Q: The target is an Lrp/AsnC family transcriptional regulator from Bacillota.

Target sequence: MRSLRGVGFLRQEILKVLEGDSRLTPAQIAVMLGTTEEAVQKEIERLENEGVIVGYSTLIDWEKTDRELVTANIAVKVTPQRGHGFDQTALRIAEFPEVDAVFLVSGDFDLLVMVEGATIKDIARFVATKLAVMDSVESCTTHFVLKKFKQNGRIFERQNGDERPNILL

Starting nanobody, numbered sequentially along the chain: QVQLQESGGGLVQPGGSLRLSCAASGFEQDVLIDSWVRQAPGEGREWVSSIDVDDGTTYYADSVKGRFTIARDNVKNTLYLLMDSLKSDDTAVYYCARVDNVLTLWFSWGQGTQVTVSS

Here is the predicted structure of the unmutated complex.
């Protein structure tokens, strides 16, 4: 029987397993890792309470449903806030329900803001009415997501109607 | 190279009216949303009104609804704000902002146009 390197080894293995399939039960994980269901359940609860596990979500291909969804990546340039750099602006942007993600990035702009809306006009209205009024926002450049190929390690459906490999193209 | 220039502000008494204009030069992109934004002394920016250039739909902040009218001359690419029943709370510098067809946000970062409503 291999020796585990204490609780730190177990929690890392639990995190790896859940990252791959978050629908696995503590009982299933216990079998996979050679431990007890109780130990797995307690460690998952600890990880949630500590905020190491932030949440659970389902990755959905909305194009296969009746819902219209437009996604855009907005490159935002920000005037730094005294004492906090970019964090205050990022947290304010994160409060908008249209916003799916906010990242502080390196390069020519400061925040990458991912937004969703039913239409391009919904996103334009978000930019015009919400981002435009923030004192700290200097400029925005928007990139619409035209097609998703892979997200969170999962591949979306291949394009129908072209069964040939794209190797020659 | 795009320049947005506001004009038409001034000093008015409560209950008075003003018409603001925003002219554009060097702007070659199609506009999706044209907007007015204002900033009172010592306060953050406040969205006032927007117009959807394509279908003419207008939007107003609750604070100005029923008193202000946004309009656009699509041929001249000129934006207007007709302000009626002005209150002291409307005192601010007014700026135009627009979102083009690739969702680039353009501001007039010049001086804006000052509206002062005397109490």
């Amino acid at each position: 029987m291999r020796s585990l390197r204490g609780v730190g080894f177990l929690r890392q293995e639990i995190l790896k397993v859940l990252e791959g399939d978050s629908r696995l039960t503590p009982a299933q994980i216990a079998v996979m890792l050679g431990t007890t269901e109780e130990a797995v359940q307690k460690e998952i609860e600890r990880l949630e309470n500590e905020g190491v596990i932030v949440g659970y979500s389902t990755l959905i291909d909305w194009e296969k449903t009746d819902r219209e969804l437009v996604t855009a990546n907005i490159a935002v340039k920000v005037t730094p806030q005294r004492g906090h750099g970019f964090d205050q602006t990022a947290l304010r942007i994160a409060e908008f329900p249209e916003v799916d993600a906010v990242f502080l990035v390196s390069g020519d702009f400061d925040l990458l803001v991912m937004v969703e809306g039913a239409t391009i006009k919904d996103i334009a209205r978000f930019v015009a009415t919400k981002l435009a009024v923030m004192d700290s926002v200097e400029s925005c450049t928007t990139h619409f997501v035209l097609k998703k190929f892979k997200q969170n390690g999962r591949i979306f459906e291949r394009q129908n109607g072209d069964e040939r490999p794209n190797i020659l193209l | 190279q795009v320049q947005l220039q506001e004009s038409g502000g001034g000093l008015v008494q409560p209950g008075g009216s003003l018409r603001l204009s925003c002219a554009a030069s060097g702007f070659e992109q199609d506009v999706l949303i044209d907007s007015w934004v204002r900033q009172a002394p010592g306060e953050g920016r406040e969205w006032v009104s927007s117009i959807d250039v394509d279908d003419g739909t207008t939007y107003y902040a609750d604070s100005v609804k029923g008193r202000f009218t946004i309009a656009r001359d699509n041929v001249k690419n000129t934006l207007y704000l007709l302000m009626d029943s002005l209150k002291s709370d409307d005192t601010a510098v007014y700026y135009c902002a627009r979102v083009d067809n690739v969702l680039t946000l353009w501001f007039s970062w010049g001086q804006g146009t000052q509206v002062t409503v005397s109490s």

A: The structures and binding effects discussed here are computed predictions, plausible perhaps, but not measurements.

Q: What does Thr104Lys, in the binder's CDR3, do?

A: It is predicted to bind worse than the starting sequence. Thr104 only grazes target Cys140, and with lysine there the nanobody cannot be placed reliably on the target. So faint a contact does not explain the setback. The start remains the parent sequence, on which the next design is built.

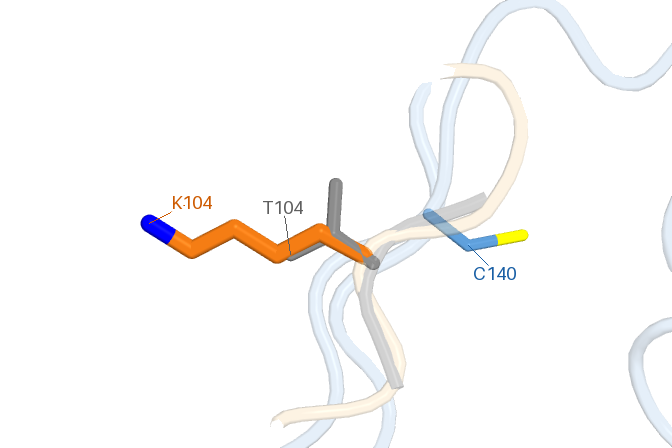
Thr104Lys beside target Cys140, with the old side chain in gray, the new one in orange and target residues in blue. The close-ups each come from a single predicted structure, whose polar contacts are dashed; only those that persist from model to model count as bonds in the text.

Q: How about Val99Ile with Leu103Gly, both in CDR3?

A: The pair underperforms in silico and is dropped. In the parent sequence, Val99 rests on the target helix at Ala124, Val127 and Ala128. Binder Leu103 lies against target Ile123, Ala124, Thr142 and Phe144, and its backbone hydrogen-bonds to Thr142. The mutant's binding mode is uncertain. Glycine removes a hydrophobic side chain and isoleucine may crowd the helix, so either could be responsible.

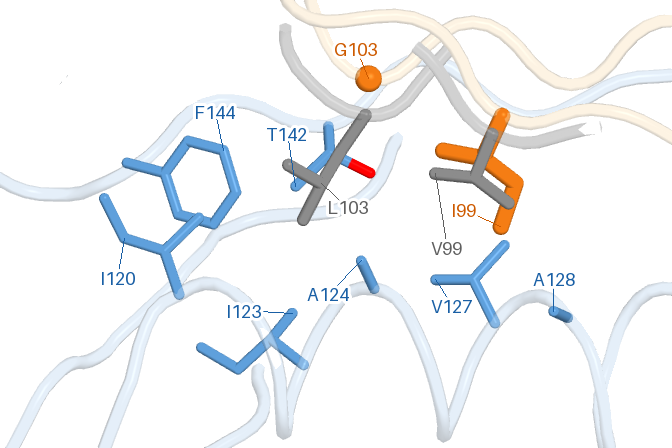
Val99Ile and Leu103Gly near target Ile123, Ala124, Val127, Ala128, Thr142 and Phe144.

Q: What happens with Ile33Trp in CDR1?

A: This mutation is expected to reduce affinity, so isoleucine stays. Ile33 sits on target Ala124 and Ala128, whereas the tryptophan design yields no dependable complex. Small alanines let a helix come close to its partner, probably leaving too little room for an indole ring.

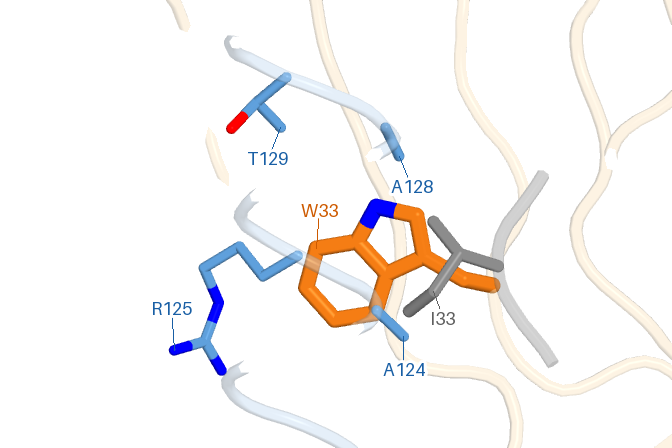
Ile33Trp with target Ala124, Arg125, Ala128 and Thr129.

Q: And Ser50His in CDR2, together with Leu105Val in CDR3?

A: Predicted binding is worse, and neither is kept. Binder Ser50 just brushes target Thr129, while Leu105 nestles against target Val127, Ala132 and Cys140. The new contacts cannot be assigned with confidence. Histidine might be too large, or valine too short to reach that patch, but their effects are not separated.

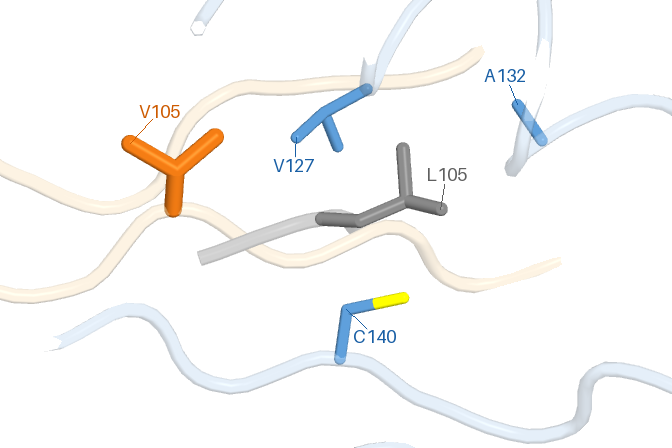
Leu105Val, overlaid on the parent sequence's pose, with target Val127, Ala132 and Cys140.

Q: What about Trp106Glu in CDR3?

A: It outperforms the parent sequence in silico by a wide margin and takes its place. Trp106 has no lasting contact with the target, but glutamate hydrogen-bonds to Thr141 on a target strand. Its neighbors gain too: binder Thr104 forms a backbone-to-backbone hydrogen bond with target Thr142, and binder Phe107 reaches target Val137, although binder Val99 loses target Ala124. A likely reading is that a polar partner for the threonine hydroxyl helps CDR3 settle along the strand's edge.

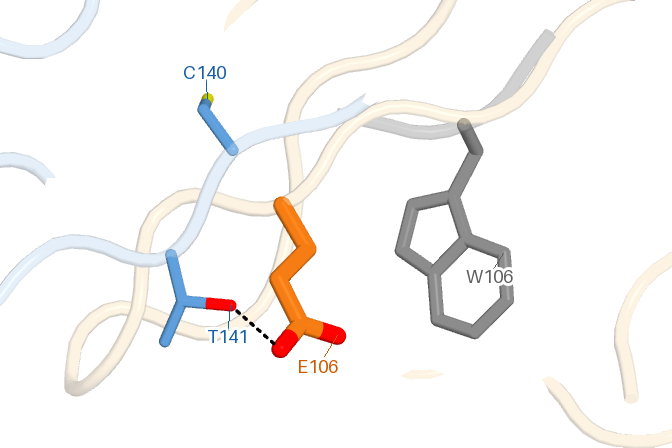
Trp106Glu near target Cys140 and Thr141, with the earlier binder overlaid on the new pose.

Q: How does Asp52Lys in CDR2 fare alongside Val99Leu in CDR3?

A: That design is predicted to bind far worse and is set aside. Binder Asp52 forms salt bridges with target Lys121 and Arg125, and binder Val99 contacts target Ala128. No trustworthy arrangement emerges for the mutant. Lysine would bring positive charge to an already positive patch, and leucine may fit poorly against the helix, but neither is tested alone.

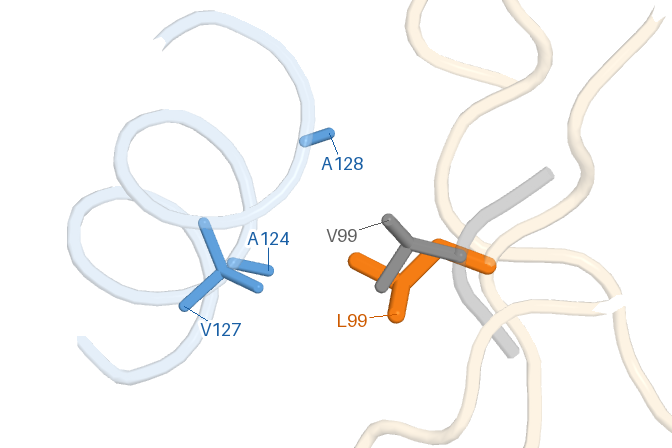
Val99Leu with target Ala124, Val127 and Ala128.

Q: What comes of Ile33Leu in CDR1 plus Thr104Tyr in CDR3?

A: Affinity is expected to fall, so the parent sequence stands. Ile33 now fits against target Ala124, Arg125 and Ala128, which leucine merely skims. Tyr104 preserves the contact with target Thr141 and the backbone pairing with Thr142, but loses a further hydrogen bond to Thr142. Among other shifts, binder Trp47 leaves target Val133 and binder Asp52 loses its bridge to target Arg125. Looser packing on either the helix or the strand could account for the result.

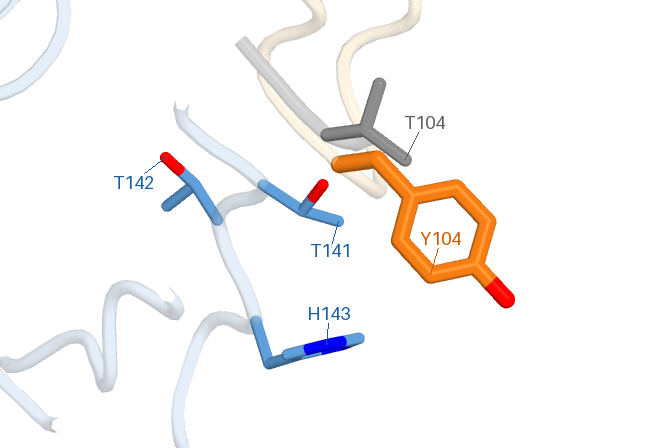
Thr104Tyr beside target Thr141, Thr142 and His143.

Q: What about Val31Pro in CDR1 and Val102Pro in CDR3?

A: Together they are predicted to bind better, and both enter the parent sequence. Position 31 makes no consistent target contact before or after. Val102 lightly touches target Ile120 and Phe144, and proline retains only the touch on Phe144. These contacts do not explain the gain. Proline restricts the backbone and might hold a loop in a suitable shape, though neither mutation can be credited individually.

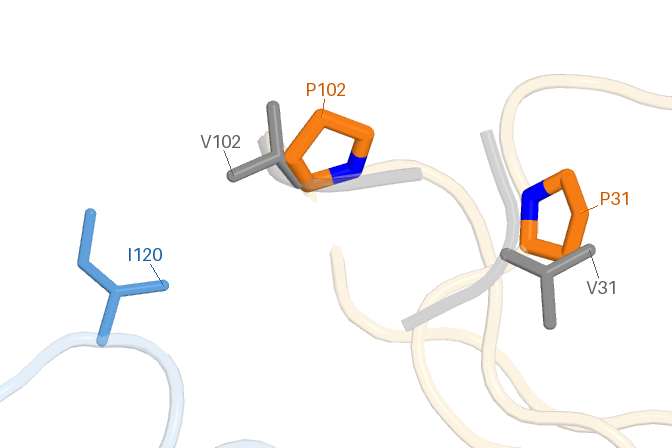
Val31Pro and Val102Pro, shown with target Ile120.

Q: What is the effect of Asp54Tyr in CDR2?

A: It underperforms in silico, and aspartate is retained. Asp54 makes a salt bridge with target Lys121, while tyrosine finds no stable partner. Binder Arg45 also loses its salt bridge and hydrogen bond to target Asp135, and binder Asp52 its bridge to target Arg125. Negative charge at position 54 therefore seems useful opposite the lysine.

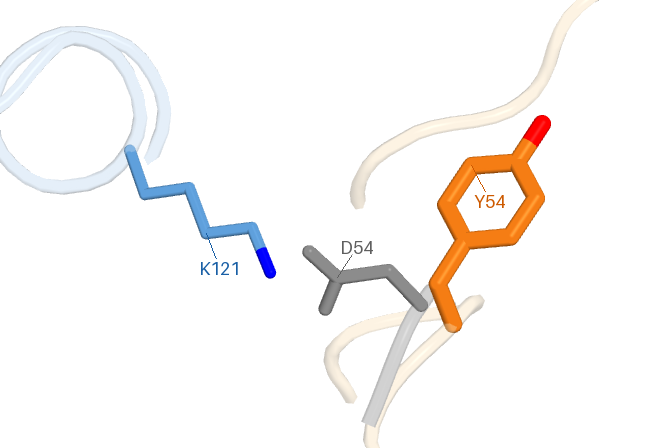
Asp54Tyr and target Lys121.

Q: And Ile33Leu in CDR1 combined with Glu106Lys in CDR3?

A: These are expected to reduce affinity sharply and are not carried forward. Of isoleucine's contacts with target Ala124, Arg125 and Ala128, leucine keeps only Arg125. Lys106 gives up the hydrogen bond to target Thr141 without a replacement, and salt bridges from binder Asp52 to target Arg125 and binder Asp55 to target Lys121 disappear. Losing glutamate plausibly matters, given its earlier benefit, but leucine may share the blame.

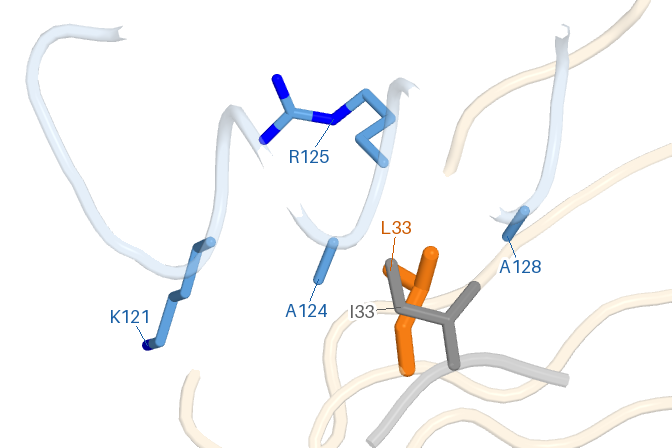
Ile33Leu with target Lys121, Ala124, Arg125 and Ala128.

Q: How do Ser35Gly in CDR1 and Glu106Phe in CDR3 compare with the parent sequence?

A: They underperform it heavily in silico, so it stays unchanged. Binder Ser35 has only a marginal contact with target Ala128, while Glu106 hydrogen-bonds to target Thr141. Where the mutant would sit is unclear. Phenylalanine's side chain cannot make that bond, and glycine might loosen the nanobody's own structure, so both could contribute.

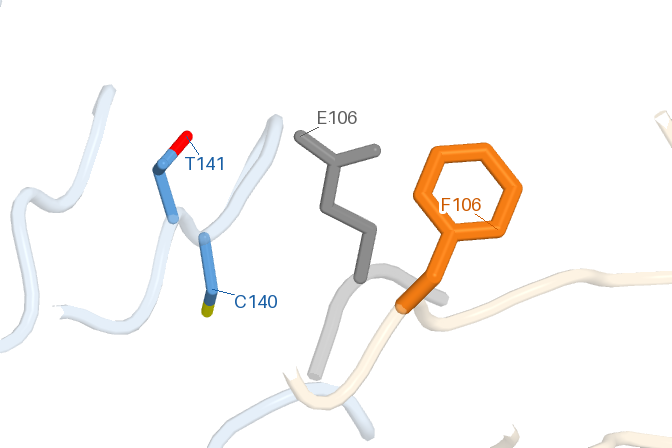
Glu106Phe near target Cys140 and Thr141.

Q: What does Ile33Arg in CDR1 do on its own?

A: Much worse binding is predicted, and the mutation is discarded. Isoleucine's fit against target Ala124, Arg125 and Ala128 gives way to a complex with no well-defined geometry. A long, charged side chain probably suits neither the small nonpolar alanines nor the target's positive Lys121 and Arg125 nearby.

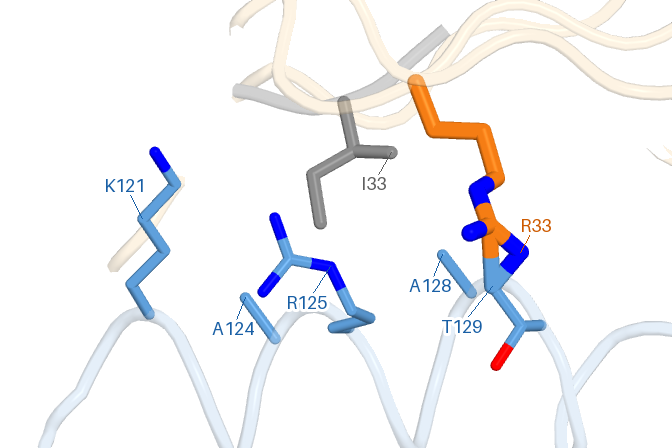
Ile33Arg with target Lys121, Ala124, Arg125, Ala128 and Thr129.

Q: What if Ile33Leu in CDR1 is paired with Thr104Pro in CDR3?

A: A large drop in affinity is expected, so neither is adopted. In the parent sequence, Ile33 meets the target helix, while Thr104 lies against target Thr141 and pairs with the backbone of Thr142. The mutant has no convincing placement. Proline lacks a backbone amide hydrogen and tends to disrupt strand pairing, a plausible cause, although leucine's part is not isolated.

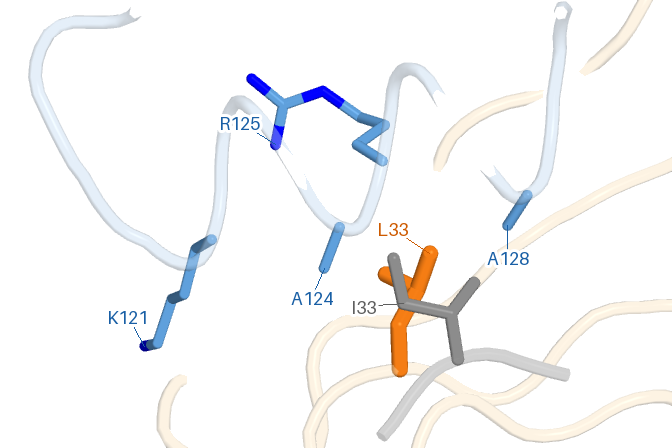
Ile33Leu beside target Lys121, Ala124, Arg125 and Ala128.

Q: How about Ile33Trp in CDR1 with Leu105Met in CDR3?

A: This design is predicted to bind far worse, and the parent sequence is retained. Ile33 covers target Ala124, Arg125 and Ala128. Binder Leu105 by now lies against target Ile123, Ala124, Thr142 and Phe144, the patch that binder Leu103 occupies in the starting complex. The mutant's contacts are too uncertain to describe. Tryptophan is already unfavorable alone in the starting sequence, so this says little about methionine.

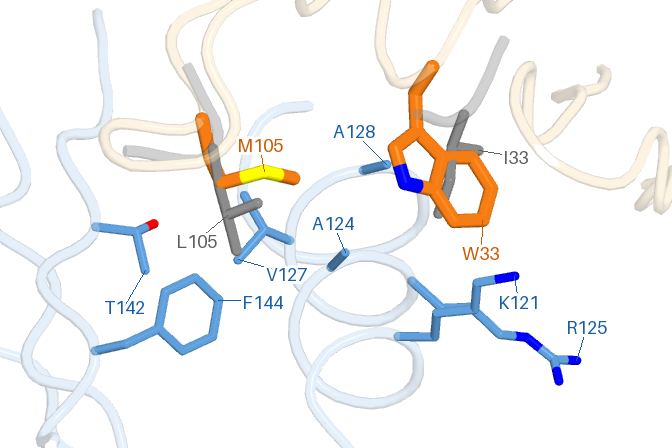
Ile33Trp and Leu105Met with target Lys121, Ala124, Arg125, Val127, Ala128, Thr142 and Phe144.

Q: What happens with Asp52Phe in CDR2?

A: It is expected to enhance affinity, and it joins the parent sequence. Asp52 touches target Lys121 and forms salt bridges with it and Arg125; phenylalanine keeps only the packing against Lys121. Binder Ile33 also loses target Ala124 and Arg125, and binder Tyr59 its hydrogen bond to Arg125, so the contacts alone do not explain the improvement. Perhaps the ring covers the lysine's hydrocarbon stem while binder Asp54 and Asp55 continue to pair with its charged tip.

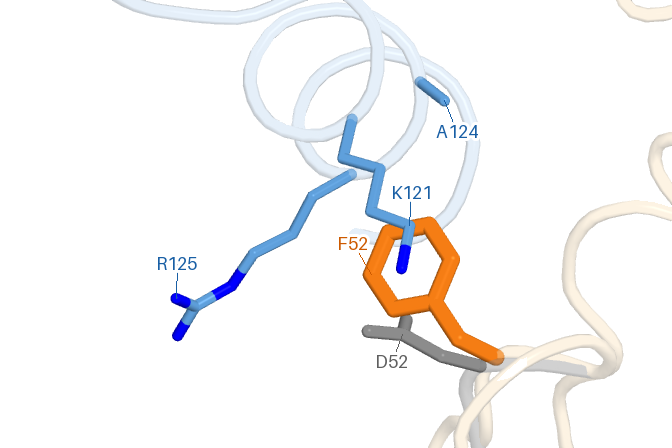
Asp52Phe with target Lys121, Ala124 and Arg125.

Q: Which design comes out best overall?

A: The one carrying Val31Pro, Asp52Phe, Val102Pro and Trp106Glu. It is predicted to bind far better than the starting nanobody, with a confidently modelled interface.

Its sequence: QVQLQESGGGLVQPGGSLRLSCAASGFEQDPLIDSWVRQAPGEGREWVSSIFVDDGTTYYADSVKGRFTIARDNVKNTLYLLMDSLKSDDTAVYYCARVDNPLTLEFSWGQGTQVTVSS

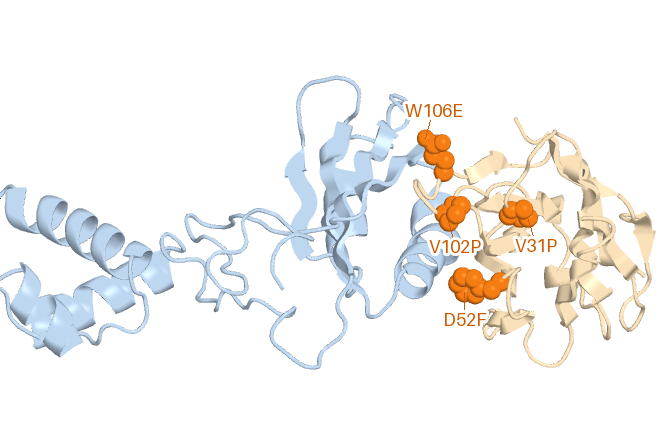
The final complex, with the target in pale blue, the binder in pale orange and side chains that differ from the start as orange spheres.

Q: So what does this target want from a binder?

A: The predictions favor a CDR3 that runs along the target strand. Binder Glu106 hydrogen-bonds to target Thr141, and binder Thr104 pairs with the backbone of target Thr142. Hydrophobic side chains accompany them: Leu105 between the target's helix and strand, and Phe107 against target Ala132 and Val137 through Cys140. Prolines at binder positions 31 and 102 are favored as a pair.

Opposite target Ala124 and Ala128, the best design keeps aliphatic Leu32, Ile33 and Val99. Around target Lys121, it combines aromatic Phe52 with acidic Asp54 and Asp55. Binder Tyr59 meets target Arg125, and framework Val37, Arg45 and Trp47 cover target Thr129, Val133 and Asp135, though no mutation tests those binder residues.

The predictions argue against tryptophan or arginine at binder position 33, tyrosine at 54 and lysine at 104. Designs that put leucine at 33, enlarge Val99, place lysine at 52 or proline at 104, or replace Leu105 or Glu106 also underperform in silico, but those warnings come from paired mutations and are less certain.